# Designing a minibinder against diaminobutyrate-2-oxoglutarate aminotransferase

The target was diaminobutyrate-2-oxoglutarate aminotransferase: MRLTRVTNIFNQLFTVSENTLLVSGASEPFYKASTKNSKAKIHSRENYLSSALHEIAHWAIAGEKRRQLDDFGYWYEEEGRTLEQQLQFEQVEIKPQAIEWLLSLACNQPFYFSADNLSQEMEASEHFKQAVYRQAVDFLKYGLPYRAENLFKELKKLFRDGHTLSIKELEIQNA

The starting design was an 80-residue minibinder: QRKEIISEIKSALIIINRILDIYGDDFSDEVFEEFMKEYQESKEEFKRLIPNGSEEELRKLLKKLMRLFSRILFQWLANN

The predicted pose of the binder on its target:
């Protein structure tokens, strides 16, 4: 199963180097920071590869200080946003969703622009979709953030025989 | 309306959490810990207000969260 293969390669890459494990099967996604007795854990929802890739993308962009703290995210259910809040949310989601998009393509998983919560998906604006696209193109040209770049390379080896992703593959999905 | 204010508070908490995820390392440890403390205290205040908090109490919390967001952005801009 693709989720098992992605989980195994994530854990091979990061269990020692980042003291972090990816664990599937949670009812809702969350991040548990490391303690002196346990590694940090990214908990993805049930058996969904899309949930795992989403959580990995946020983890890969999150700073070291933030990764020292739990993130349970349970306030996101059944919420709406004002237009101003939606624009603010979109601004902070450009990089994480660009990373998720590239990781998804690397393992042949469909990617959808979405709000980051479990209760409601909101349609992304065309401005946001174009911003995420431009960010993904930049990541392809100049490299992803370190943790995401390492996983991206290994996923391409595992699922694409090491072949690179073209900008055209992003343009097709962005259409 | 009370439901709309609650929704706006949830959204503000999400947005503040995300900006601290992405830009947390751009702050000193002291400044980051201060922002995280205020964020966590606001989450706890929200939990207490959800069952029986008045619209005025909820609007006050929302204003506090919008000020916190602005302070985080201002500090980030000053550092970058």
């Amino acid at each position: 199963m693709r989720l098992t293969r992605v989980t195994n390669i994530f854990n091979q890459l990061f269990t020692v180097s980042e003291n972090t494990l990816l664990v599937s099967g949670a009812s809702e996604p969350f991040y548990k920071a490391s303690t002196k007795n346990s590694k940090a854990k990214i908990h993805s929802r049930e058996n969904y590869l899309s949930s795992a890739l989403h959580e990995i993308a946020h983890w890969a962009i999150a700073g070291e200080k933030r990764r020292q703290l739990d993130d349970f995210g349970y306030w996101y259910e059944e919420e709406g946003r004002t237009l101003e809040q939606q624009l603010q949310f979109e601004q902070v989601e450009i990089k994480p969703q660009a990373i998720e998009w590239l990781l998804s393509l690397a393992c042949n998983q469909p990617f959808y622009f979405s709000a980051d919560n479990l209760s409601q998906e909101m349609e992304a604006s065309e401005h946001f979709k174009q911003a995420v696209y431009r960010q993904a193109v930049d990541f392809l040209k100049y490299g992803l953030p370190y943790r995401a770049e390492n996983l991206f390379k290994e996923l391409k080896k595992l699922f694409r025989d090491g072949h690179t992703l073209s900008i055209k593959e992003l343009e097709i999905q962005n259409a | 309306q009370r439901k709309e204010i609650i929704s706006e508070i949830k959204s503000a908490l999400i947005i503040i959490n995300r900006i601290l995820d992405i830009y947390g390392d751009d702050f000193s440890d002291e400044v980051f810990e201060e922002f995280m403390k205020e964020y966590q205290e606001s989450k706890e205040e929200f939990k207490r207000l959800i069952p029986n908090g008045s619209e005025e109490e909820l609007r006050k919390l929302l204003k506090k969260l919008m000020r916190l967001f602005s302070r985080i952005l201002f500090q980030w801009l000053a550092n970058n």

Nothing was measured in a lab: every structure was predicted, and every effect was judged from a model's assessment of the interface.

## From the Lys65 patch to the Glu93 helix

Round 1 made the substitution D25E at the end of binder helix 1, and the predicted effect was strongly negative. Asp25 had rested against the target's Gly63 and Glu64, hydrogen-bonded to the backbone of Glu64 and Lys65, and formed a salt bridge with Lys65. With glutamate, the binder could not be placed reliably. Since the charge was unchanged, the extra methylene probably spoiled the geometry of those bonds.

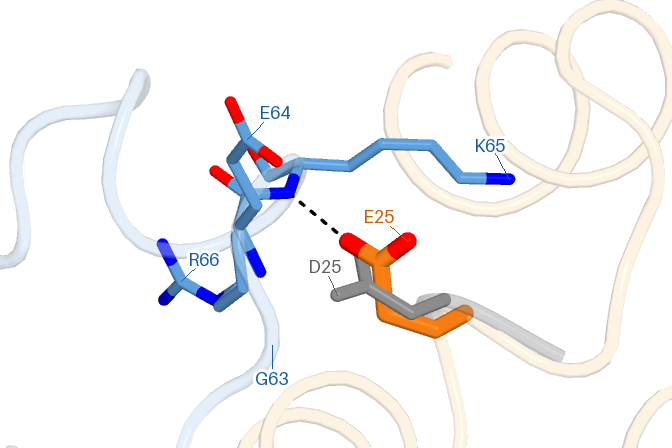
D25E beside target Gly63, Glu64, Lys65 and Arg66, with the old side chain in gray, the new one in orange and the target's residues in blue. Only one of the repeated predictions is pictured each time, with dashes for its possible hydrogen bonds; the text goes by what most predictions agree on, which may be fewer bonds.

Round 2 tried F32E in binder helix 2, giving what was expected to be a much weaker binder. Phe32 had lain against the target's Lys65, Arg66 and Leu69, and the variant had no dependable binding mode. Lysine and arginine carry their charges on long hydrocarbon stems, which here seemed to need a nonpolar partner more than an opposite charge.

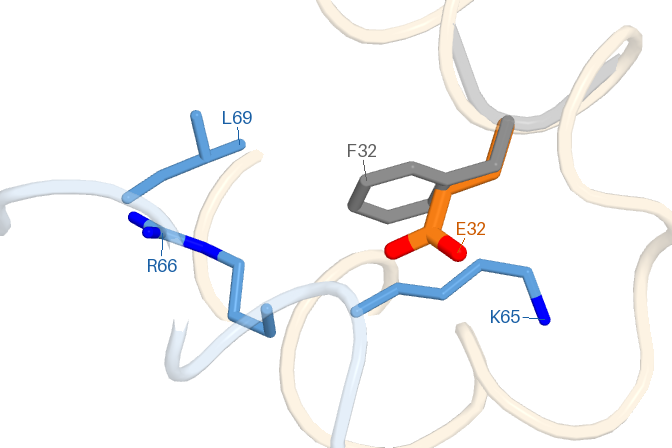
F32E, laid onto the earlier design's pose, with target Lys65, Arg66 and Leu69.

In round 3, R18Q in binder helix 1 had a large negative predicted effect. Arg18 had contacted the target's His58 and Val92 and made a salt bridge with Glu93. Glutamine is shorter and neutral, and losing both reach and charge may explain why the modelled complex became uncertain. The starting sequence remained the working design.

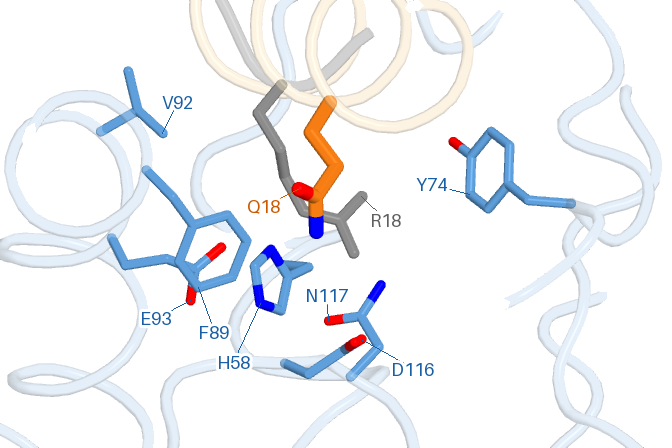
R18Q among target residues including His58, Phe89, Val92 and Glu93.

## The Trp75 loop and the surface around Val92

Round 4 introduced K10R in helix 1, and the predicted effect was negative. Lys10 had only grazed the target's Trp75 and Glu77, whereas arginine lay against Trp75 and Glu78 and formed a salt bridge with the latter. However, binder Glu8, Ile15 and Ile22 lost their packing with target Thr82, Gln85 and Val92, respectively. The local gain apparently came at the cost of the fit along the helix.

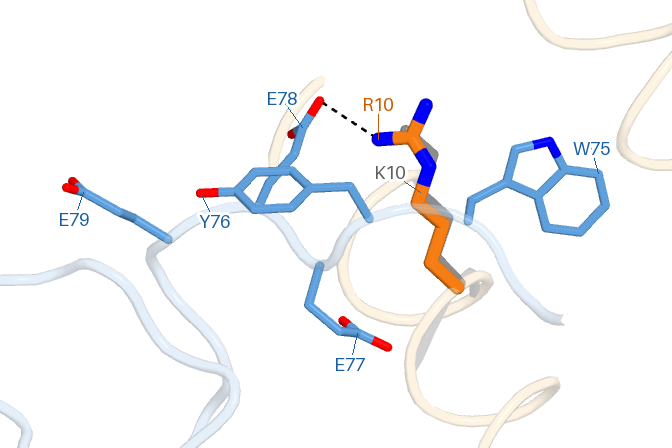
K10R next to the target loop from Trp75 to Glu79.

The variant of round 5, F69Y in helix 3, was expected to be a stronger binder and became the working design. Both rings sat against the target's Gln88. Elsewhere, binder Ile14 gained contact with target Trp75, while target Lys65 lost its salt bridge to binder Asp25 and its packing with binder Asp29. A hydroxyl may suit a polar neighbour such as glutamine, but the contacts gave no clear explanation.

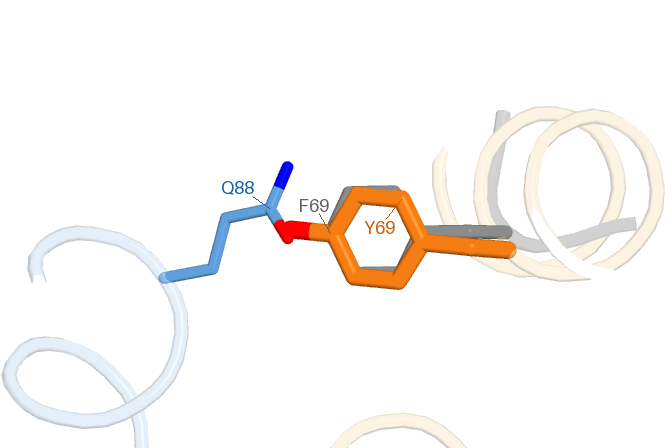
F69Y with target Gln88.

Round 6 tested R18H, with a negative predicted effect. Histidine stayed against the target's Val92, touched Phe89 in place of His58, and made a hydrogen bond to Glu93 where arginine had made a salt bridge. Binder Ile14 also lost target Trp75. Together with the glutamine result, this suggested that the site preferred a long, positively charged side chain to a shorter polar one.

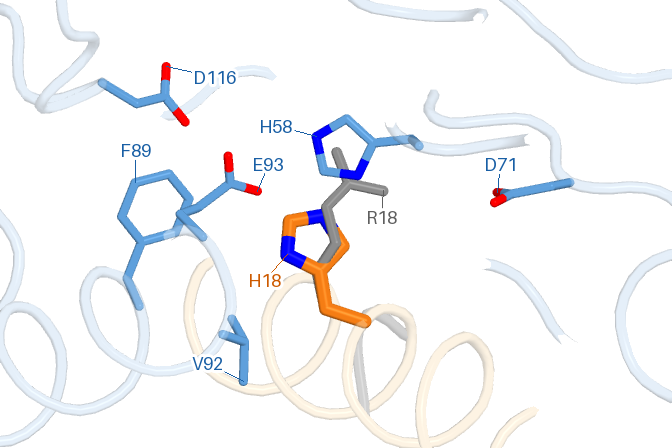
R18H among target residues including His58, Phe89, Val92 and Glu93.

For I22L, made in helix 1 in round 7, the predicted effect was positive, and the substitution was kept. Leucine met the same target residues as isoleucine, Ile61 and Val92, while binder Asp21 lost its packing with target Arg66. Leucine branches farther from the backbone and generally favors helices more, so shape or helix stability may have helped. The contacts alone did not account for the gain.

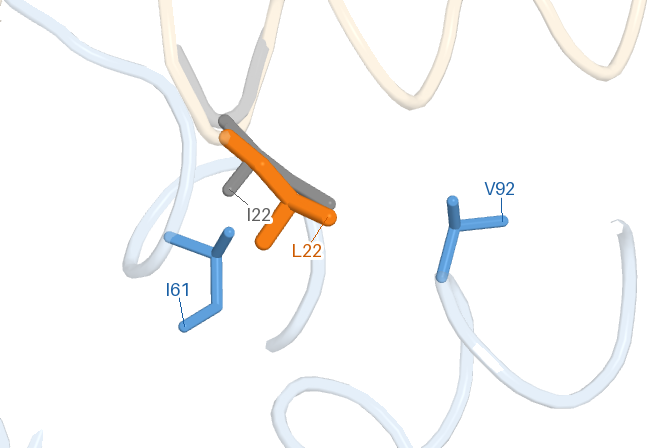
I22L with target Ile61 and Val92.

Round 8 brought K43Q in helix 2, which was expected to make a stronger binder and joined the working design. Lys43 had been only marginally in touch with the target's Trp75, and glutamine merely brushed Tyr74 and Trp75. Such faint contacts left the improvement unexplained.

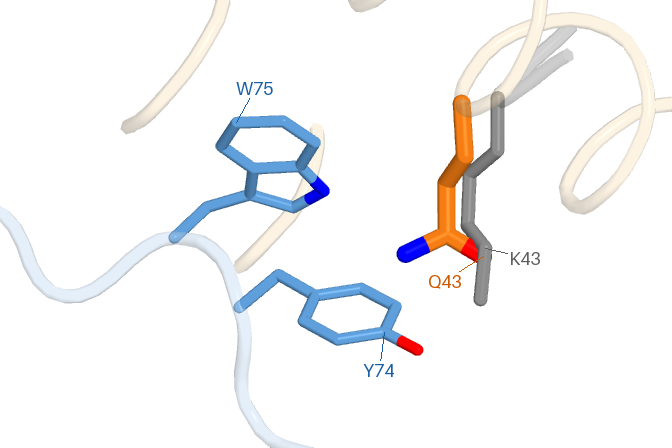
K43Q near target Tyr74 and Trp75.

Round 9 combined I14L in helix 1 with Q43E, and the predicted effect was strongly negative. Binder Ile14 had nestled among the target's aromatic Trp75, Tyr76 and Phe89, with binder Gln43 at the fringe of Tyr74 and Trp75. The variant yielded no trustworthy complex. Leucine may have fitted the aromatic cluster badly, or a negative charge may have been unwelcome beside it, but neither substitution was tested alone.

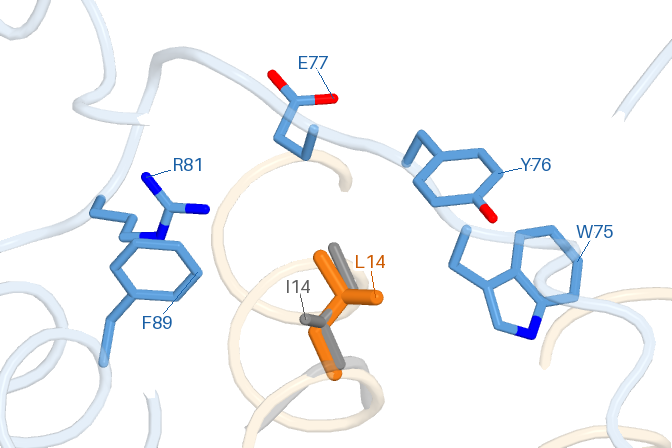
I14L, laid onto the earlier design's pose, with target Trp75, Tyr76, Glu77, Arg81 and Phe89.

## Around the target's Lys65 and Arg66

In round 10, D21K in helix 1 was expected to produce a far weaker binder. Asp21 had touched the target's Ala62, made a backbone hydrogen bond with Gly63 and formed a salt bridge with Arg66, although it lay near the like-charged Asp71. Lysine paired with target Asp71 and leaned on Arg66, and the whole binder shifted. Binder Lys10 moved from target Trp75 to Tyr76 and Glu79, and binder Glu8 lost its hold on target Thr82 and Gln85. The aspartate's interactions seemed to be worth more than relief from one repulsion.

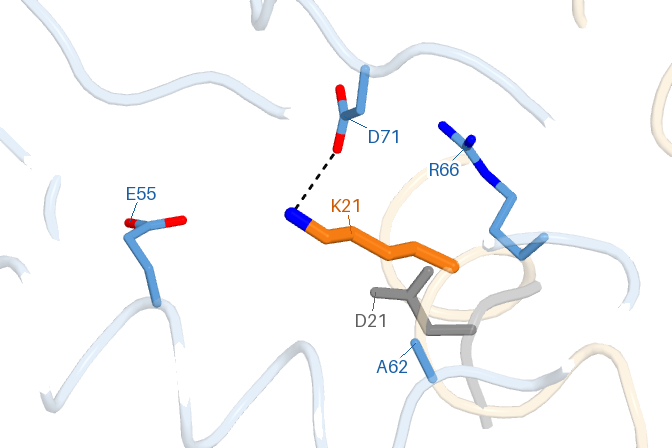
D21K with target Glu55, Ala62, Arg66 and Asp71.

Round 11 paired L20N with L22A in helix 1, and the predicted effect was negative. Binder position 20 scarcely reached the target's Arg66 with either side chain. Ala22, however, lost target Val92 and kept only a trace of contact with Ile61. The missing hydrophobic bulk was a plausible cause, though asparagine, a poor helix former, could also have contributed.

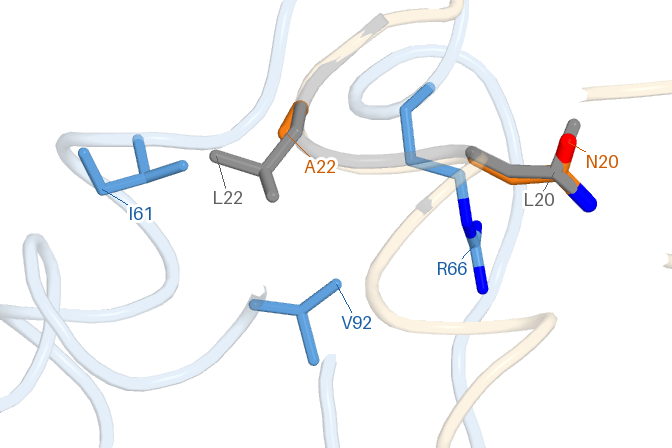
L22A and L20N with target Ile61, Arg66 and Val92.

Round 12 made N17I in helix 1 and K47S in helix 2, with a roughly neutral predicted effect. Asn17's hydrogen bonds to the target's Arg66 and Asp71 gave way to packing against Arg66. Lys47 had lain on target Tyr74 and Trp75, while serine only skimmed Trp75. Binder Arg18 gained a salt bridge with target Asp71 but also approached the like-charged Arg66. Gains and losses may have cancelled, and the pair was not carried forward.

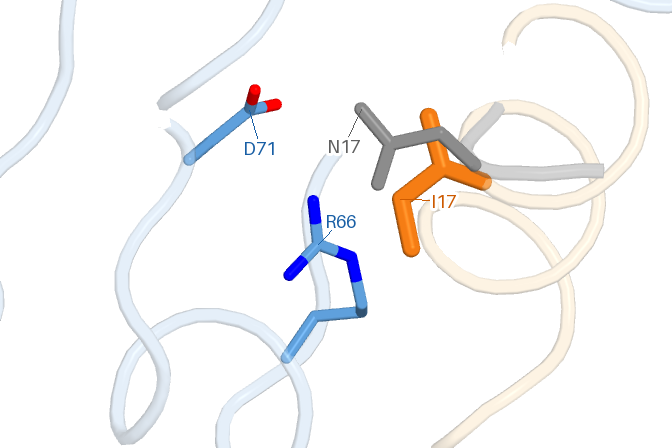
N17I with target Arg66 and Asp71.

The substitution of round 13, D29S near the start of helix 2, had a large negative predicted effect. In the working design, Asp29 lay against the target's Lys65 and formed a salt bridge with it. With serine, the model found no convincing placement for the binder, which suggested that this charge pair helped to secure one end of the interface.

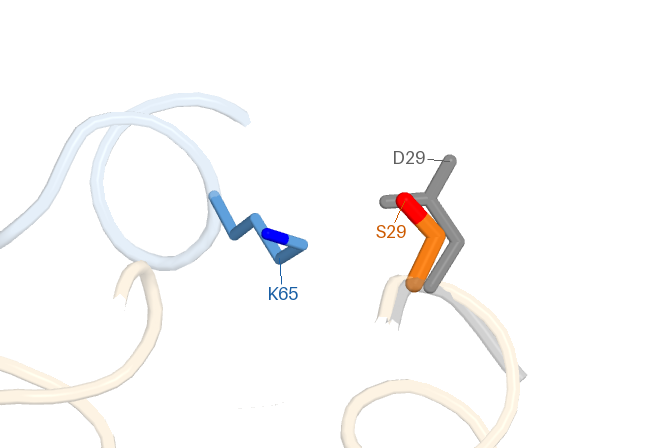
D29S, laid onto the earlier design's pose, with target Lys65.

Round 14 tried G24A late in helix 1, and the result was expected to be a weaker binder. Glycine had hardly met the target's Lys65, whereas alanine pressed against Gly63 and Arg66. Farther away, binder Ser7 gained a hydrogen bond to the backbone of target Gly80, and binder Lys10 exchanged target Trp75 for Tyr76 and Glu79. Even a methyl group may have been enough to nudge the helix out of its preferred position.

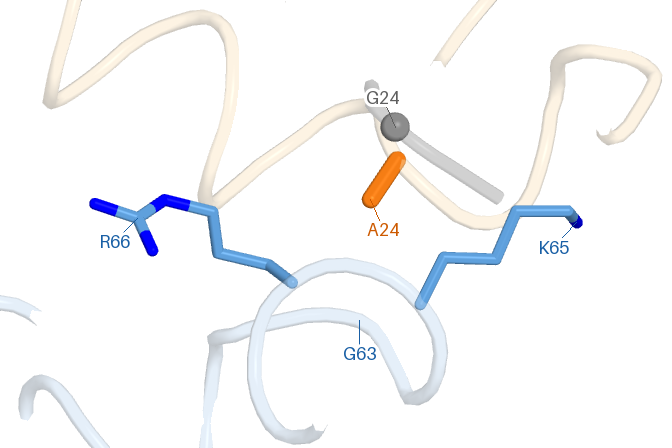
G24A with target Gly63, Lys65 and Arg66.

## The Gln85 to Val92 helix face and Leu69

In round 15, I15L in helix 1 left predicted binding about the same. Both side chains rested on the target's Gln85, Gln88 and Phe89. Binder Met66 gained contact with target Gln85 and binder Tyr69 hydrogen-bonded to target Gln88, but with no net benefit, so the working design retained Ile15.

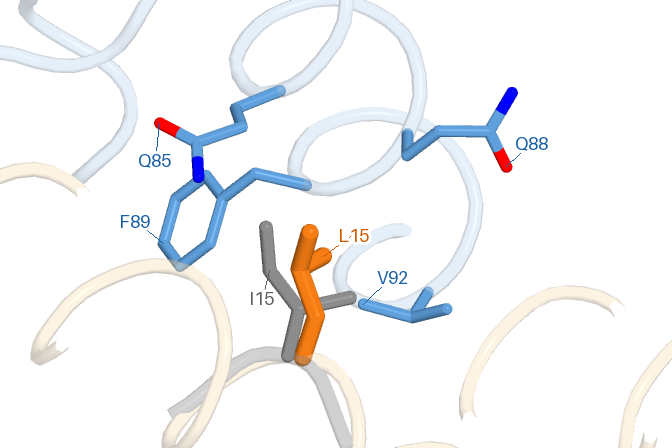
I15L with target Gln85, Gln88, Phe89 and Val92.

Round 16 made I15S at the same position, and the predicted effect was negative. Serine made only glancing contact with the target's Gln85, Gln88, Phe89 and Val92, and new packing between binder Glu8 and target Gln85 did not compensate. The site appeared to need hydrophobic bulk while tolerating either branching pattern.

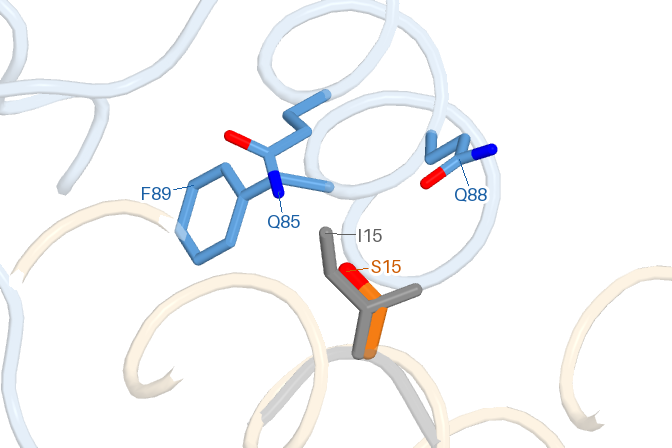
I15S with target Gln85, Gln88 and Phe89.

Round 17 combined I19L in helix 1 with Q40F in helix 2. The variant was expected to be a stronger binder and became the working design. Leu19 settled against the target's Val92, which isoleucine had only grazed, and Phe40 reached target Leu69, where glutamine had made no lasting contact. Binder Gln43 also gained a hydrogen bond to target Trp75. Broader nonpolar contact probably helped, but the credit could not be divided between the substitutions.

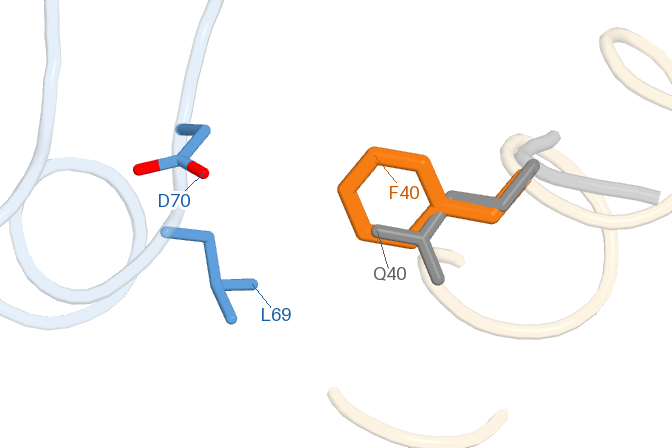
Q40F with target Leu69 and Asp70.

## The interface as a whole

The best design carried I19L, I22L, Q40F, K43Q and F69Y. Its interface was modelled with confidence, and it was expected to be a much stronger binder than the starting design.

Its sequence was: QRKEIISEIKSALIIINRLLDLYGDDFSDEVFEEFMKEYFESQEEFKRLIPNGSEEELRKLLKKLMRLYSRILFQWLANN

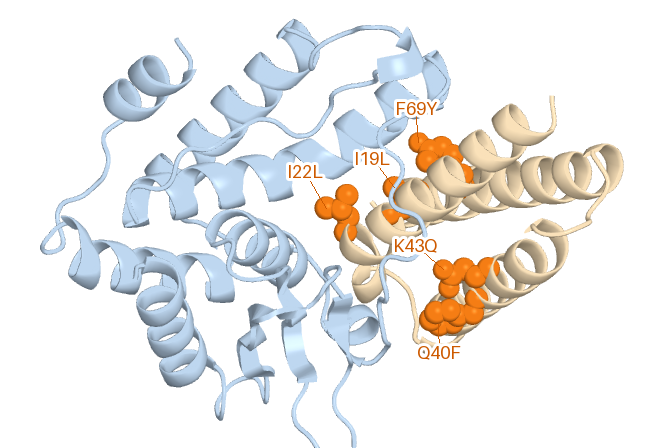
The whole final complex, with the target in pale blue, the binder in pale orange and the side chains that differ from the start as orange spheres.

The predictions favored a binder that kept its charged anchors: a long, positive Arg18 for target Glu93, Asp21 for target Arg66, a short, acidic Asp25 for the target backbone at Glu64 and Lys65, and Asp29 for the charge of target Lys65.

Around these anchors, they favored nonpolar side chains: isoleucine or leucine at binder position 15 against target Phe89, leucine at 22 against target Ile61 and Val92, and Phe32 across target Lys65, Arg66 and Leu69. Binder Leu19 and Phe40 were favored as a pair, and Gln43 and Tyr69 individually, for less evident reasons. Binder Ile14 filled the target's aromatic cluster in the best design, although its importance was never isolated.

The predictions argued against neutralizing, reversing or lengthening the anchors in the ways tried, putting an acid at binder position 32, shrinking position 15, and enlarging Gly24 or Lys10. They also disfavored I14L with Q43E and L20N with L22A. New contacts were no guarantee of stronger predicted binding, particularly when they disturbed the fit elsewhere along helix 1.